Mutating a minibinder against ZapA

The target is the bacterial cell division protein ZapA: MVAEKTSITITIRGKKYSFRTEADSLRVQQVVELVNHKLDELDQQSMSHHKGGVSETRLVMLALLNFVDESLTCQQSLSEIESRSELLLKEISLVGV

The starting minibinder is: SSDEEKARAAISIGESLARRKRRGEPPDEEGEQEVISLLLSLIADGSPLAIPVIIEVAAAILS

All structures and binding effects here are computed rather than measured, and may be mistaken.

Would you expect Q to E at position 33 and A to S at position 58 to loosen the binder's hold? No, they are predicted to tighten it. In the binder's second helix, Q33 touches the target's Y17 and hydrogen-bonds to its K16 backbone, whereas negatively charged E33 forms a salt bridge with its K15. In the third helix, S58 rests against the target's L65 as alanine does. The charge pair may explain the gain, though neither mutation is tested alone. This mutant becomes the baseline.

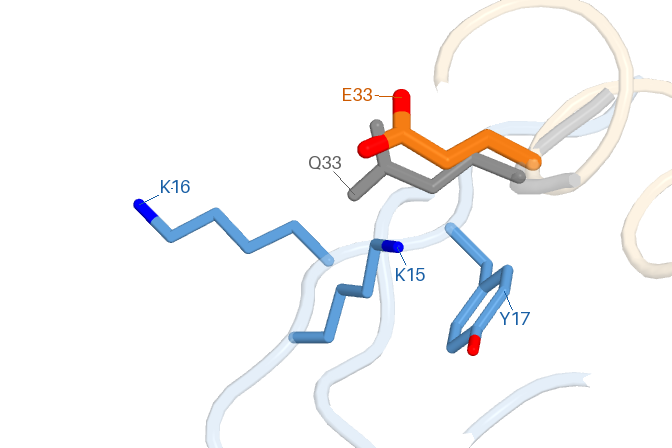
Q to E at position 33 near the target's K15, K16 and Y17, with the old side chain gray, the new one orange and target residues blue. Each close-up shows one of several predicted models, with close polar atoms joined by dashes; the text goes by what most predictions agree on, which may be fewer bonds.

Is predicted binding preserved with S to H at position 37 and G to D at position 46? No, it falls sharply, and the mutant has no reliable placement. In the baseline, S37 hydrogen-bonds to the target's S18 backbone, and the loop residue G46 grazes its R27. Histidine may be too bulky, or the loop may need glycine's flexibility.

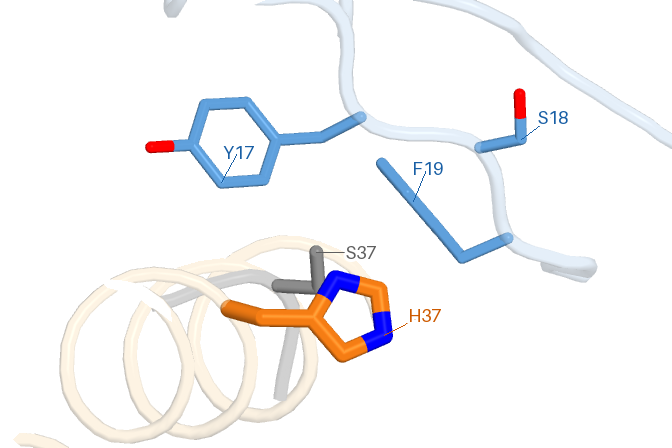
S to H at position 37, beside the target's Y17, S18 and F19.

Would E to Y at position 33 and L to Y at position 40 change predicted binding? Yes, it is far weaker, with no trustworthy pose. The mutant gives up the salt bridge and replaces a leucine lying against the target's Y17 and F19. Burying a tyrosine hydroxyl among those rings could be costly.

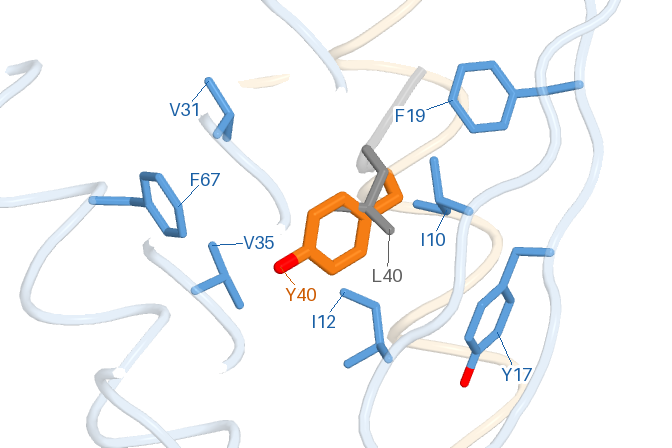
L to Y at position 40, among the target's I10, I12, Y17 and F19.

Would you expect G to Y at position 46 and L to M at position 62 to loosen the hold? Yes, the modelled hold loosens. Y46 leans on the target's R27, but M62, near the binder's end, keeps only the target's M61 and L62, losing R58. The binder's V57 and I61 also leave the target's M61. These losses may outweigh the contacts gained elsewhere.

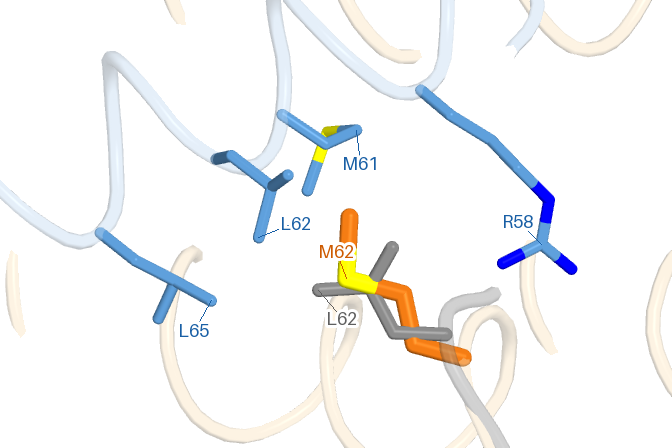
L to M at position 62, near the target's R58, M61 and L62.

Is predicted binding preserved with E to Y at position 33 and L to F at position 40? Preserved and improved, giving a new baseline. Y33 trades the salt bridge for contact with the target's Y17 and a hydrogen bond to its S18 backbone. F40 reaches beyond leucine's contacts to the target's I10, I12 and V35, while keeping F19. This differs from the earlier Y33 and Y40 mutant by just one hydroxyl, which suggests that this greasy pocket welcomes a ring only if it is nonpolar.

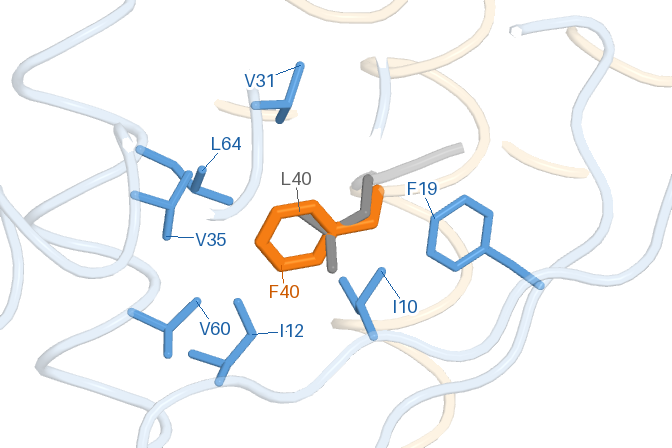
L to F at position 40, among the target's I10, I12, F19 and V35.

Would I to S at position 36 and A to L at position 44 change predicted binding? Yes, it is stronger, and the baseline takes both mutations. Small S36 keeps the target's Y17 but lets go of T57 and V60. At the end of the second helix, A44 touches only the target's F19, while L44 also reaches V28 and V31. Filling that hydrophobic space is a plausible benefit, though S36 may contribute too.

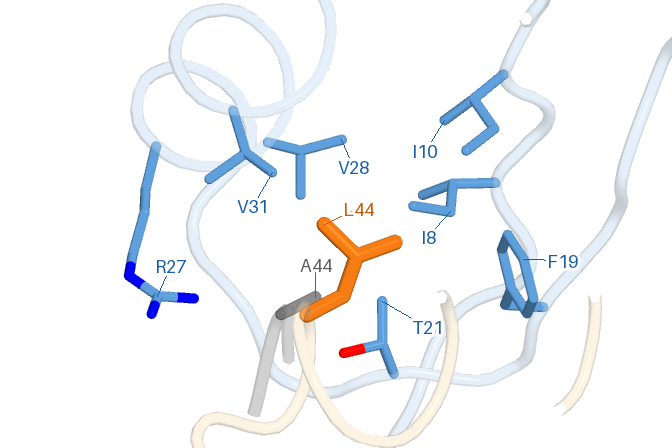
A to L at position 44, near the target's F19, V28 and V31.

Would you expect G to Y at position 46 and I to V at position 54 to loosen the hold? Yes, greatly, in a prediction that settles on no dependable pose. G46 has no steady target contact in this baseline, but I54 sits against the target's L64 and V68. Valine may be too short there, although Y46 has now appeared in two weaker mutants.

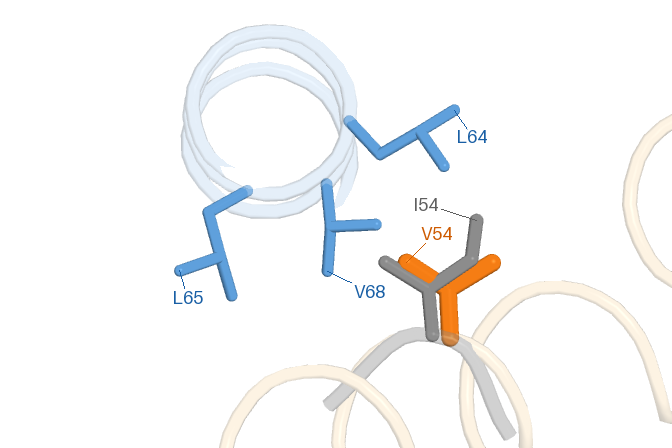
I to V at position 54, beside the target's L64 and V68.

Is predicted binding preserved with I to A at position 54 and L to R at position 62? No, it drops steeply, and the arrangement becomes uncertain. Alanine removes most of the side chain that meets the target's L64 and V68. Arginine brings positive charge to a spot beside the target's R58, M61 and L62. Either could undermine the third helix's grip.

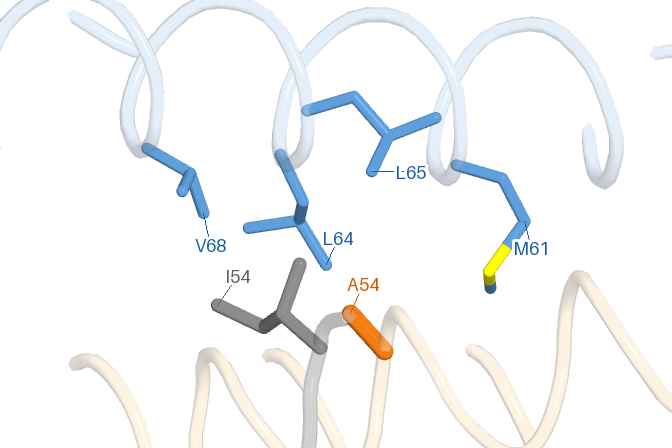
I to A at position 54, near the target's L64, L65 and V68.

Would Y to E at position 33 and I to L at position 43 change predicted binding? Yes, it is much weaker. E33 recovers the salt bridge with the target's K15, but gives up tyrosine's contact with Y17 and its hydrogen bond, now to the K16 backbone. I43 nestles against the target's L64, whereas L43 only brushes R27, V31 and L64. The charge pair apparently cannot make up for the looser fit.

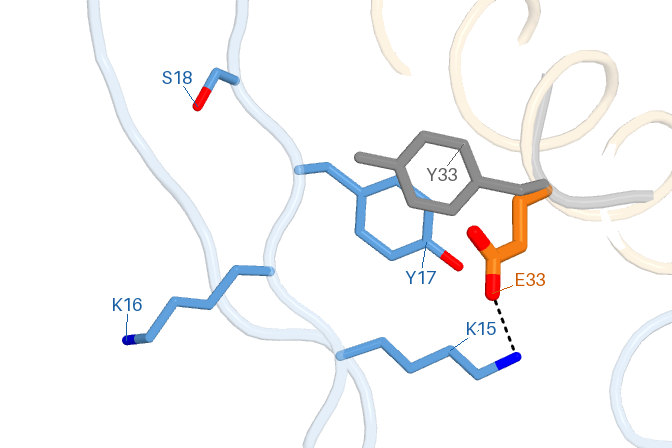
Y to E at position 33, near the target's K15, K16 and Y17.

Would you expect S to T at position 37 and I to M at position 61 to loosen the hold? Yes, it is predicted to loosen. T37 touches the target's F19 where serine touches Y17. The binder's M61 keeps isoleucine's backbone hydrogen bond to the target's R58 and its contact with the target's M61, but loses T57. These modest shifts don't clearly explain the decline.

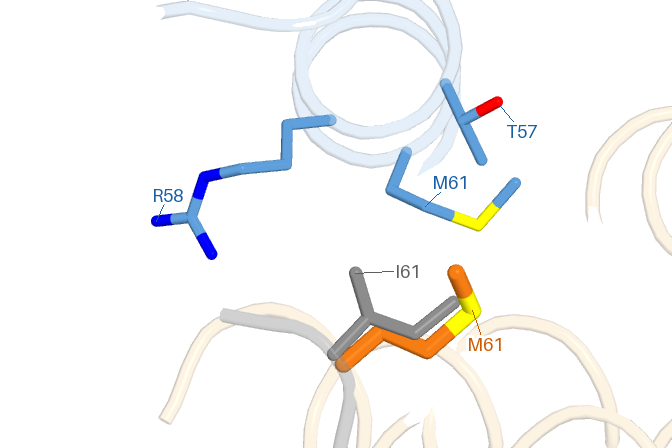
I to M at position 61, beside the target's T57, R58 and M61.

Is predicted binding preserved with Y to E at position 33 and S to A at position 58? No, it is greatly reduced, with no convincing pose. The mutant removes the ring lying on the target's Y17 and the serine hydroxyl near its M61 and L65. Both replacements appear in earlier designs that dock, so their effect probably depends on the surrounding residues.

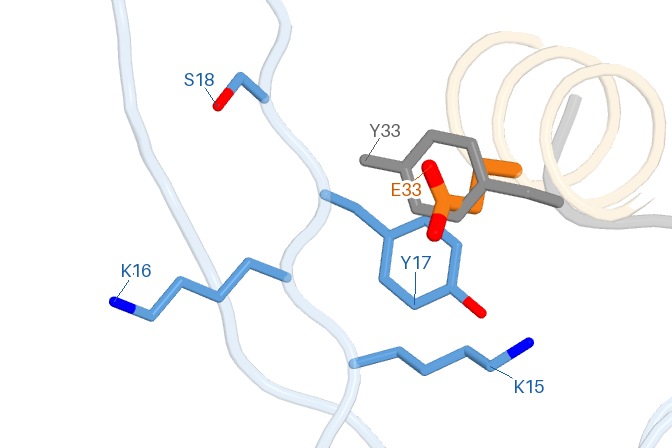
Y to E at position 33, alongside the target's K15, K16, Y17 and S18.

Would E to Q at position 32 and L to R at position 44 change predicted binding? Yes, it is far weaker, and the binder's position is unresolved. E32 hydrogen-bonds to the target's T57, which neutral glutamine might do less well. Arginine puts a charge where L44 meets the target's F19, V28 and V31, probably the harsher mismatch.

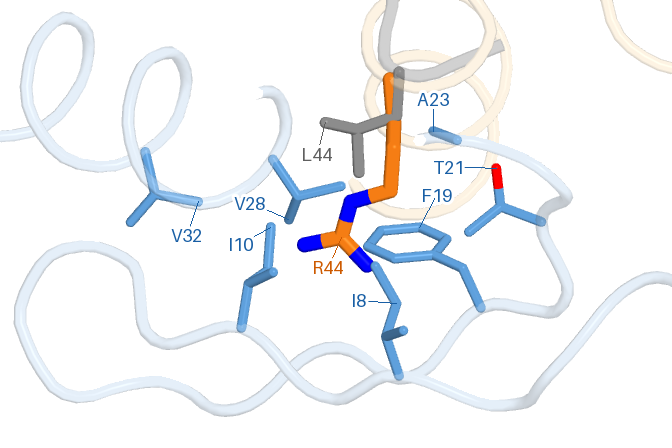
L to R at position 44, overlaid on the baseline's pose near the target's F19 and V28.

Would you expect F to G at position 40 and L to R at position 62 to loosen the hold? Yes, the computed hold is far looser, and no credible complex emerges. Glycine removes the ring that now sits among the target's I12, Y17, F19 and V60, and may destabilize the helix. Arginine again risks repulsion from the target's R58.

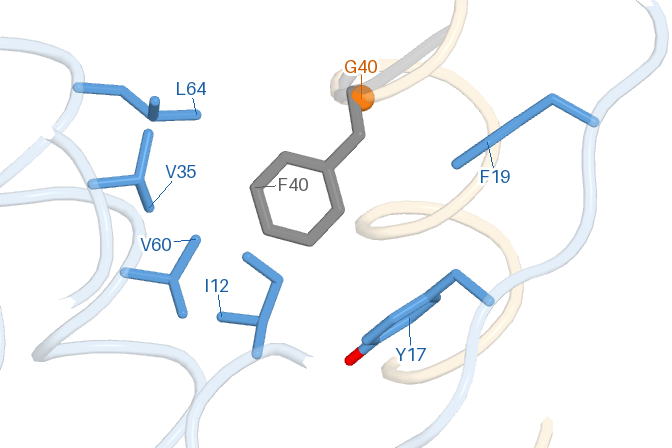
F to G at position 40, overlaid on the baseline's pose near the target's I12, Y17, F19 and V60.

Is predicted binding preserved with F to H at position 40 and I to V at position 43? No, it falls a long way, leaving the pose in doubt. Histidine offers a polar ring to phenylalanine's pocket, and valine shortens the side chain touching the target's L64. The result fits a preference for nonpolar bulk, without separating the two mutations.

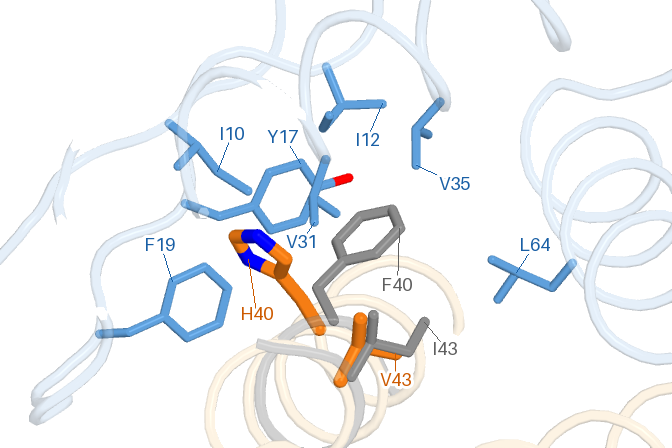
F to H at position 40 and I to V at position 43, overlaid on the baseline's pose near the target's I12, F19 and L64.

Would Y to L at position 33 and S to G at position 58 change predicted binding? Yes, it is much weaker. L33 still touches the target's Y17 but loses the hydrogen bond to its K16 backbone. G58 scarcely reaches the target's M61 and L65, which serine rests against. Both helices seem to lose some support.

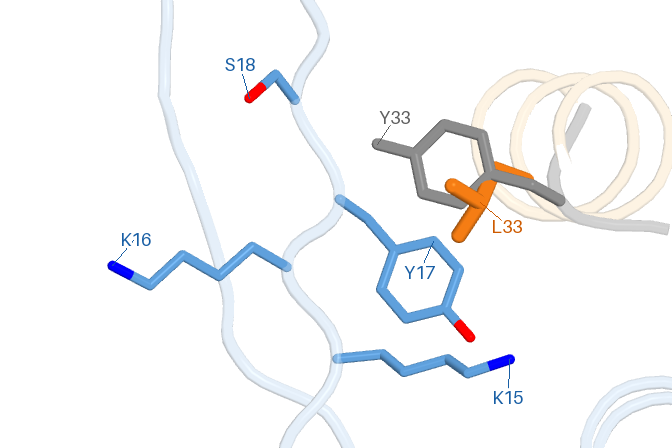
Y to L at position 33, near the target's K16 and Y17.

Would you expect S to D at position 37 and I to M at position 51 to loosen the hold? Yes, the prediction is far poorer and gives no reliable placement. Aspartate adds a charge where serine lies against the target's Y17. Flexible methionine may fit the target's V68 and L72 less snugly than branched isoleucine.

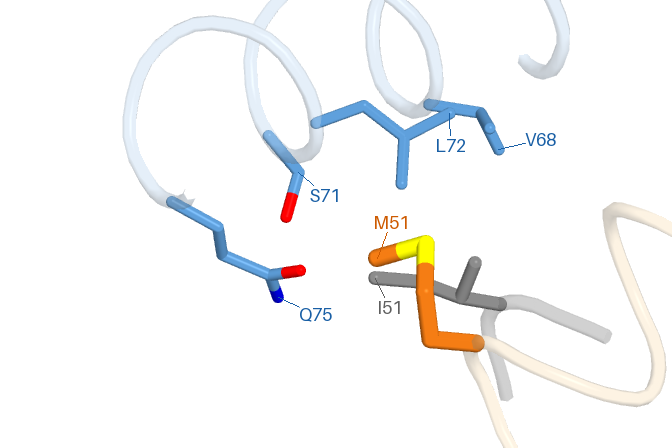
I to M at position 51, near the target's V68 and L72.

The best design is the baseline carrying Y33, S36, F40, L44 and S58. It has a confidently modelled interface and is predicted to bind far better than the start: SSDEEKARAAISIGESLARRKRRGEPPDEEGEYEVSSLLFSLILDGSPLAIPVIIEVSAAILS

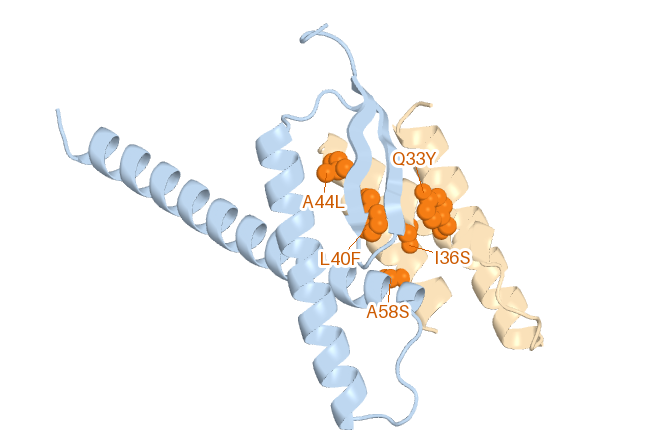
The final complex, with the target pale blue, the binder pale orange and side chains that differ from the start as orange spheres.

The predictions favor a largely hydrophobic face spread over two binder helices. On the second helix, they favor a nonpolar ring at position 40 for the pocket around the target's I12, Y17 and F19, and leucine at 44 for its F19, V28 and V31. Tyrosine at 33 and small serines at 36 and 37 line the target's strand at Y17. The binder's L39 and I43 cover the target's L64, while its E32 and D45 hydrogen-bond to the target's T57 and T21.

On the third helix, they favor keeping I51, I54, I55, I61 and L62 against the target's helical surface from T57 to L72, with serine at 58. They disfavor polar rings at 40, positive charge at 44 or 62, shorter side chains at 43 or 54, glycine at 40 or 58, and larger residues at 37 or 46. Because the mutations come in pairs, most of these preferences remain inferences, and the best supported is phenylalanine over tyrosine at position 40.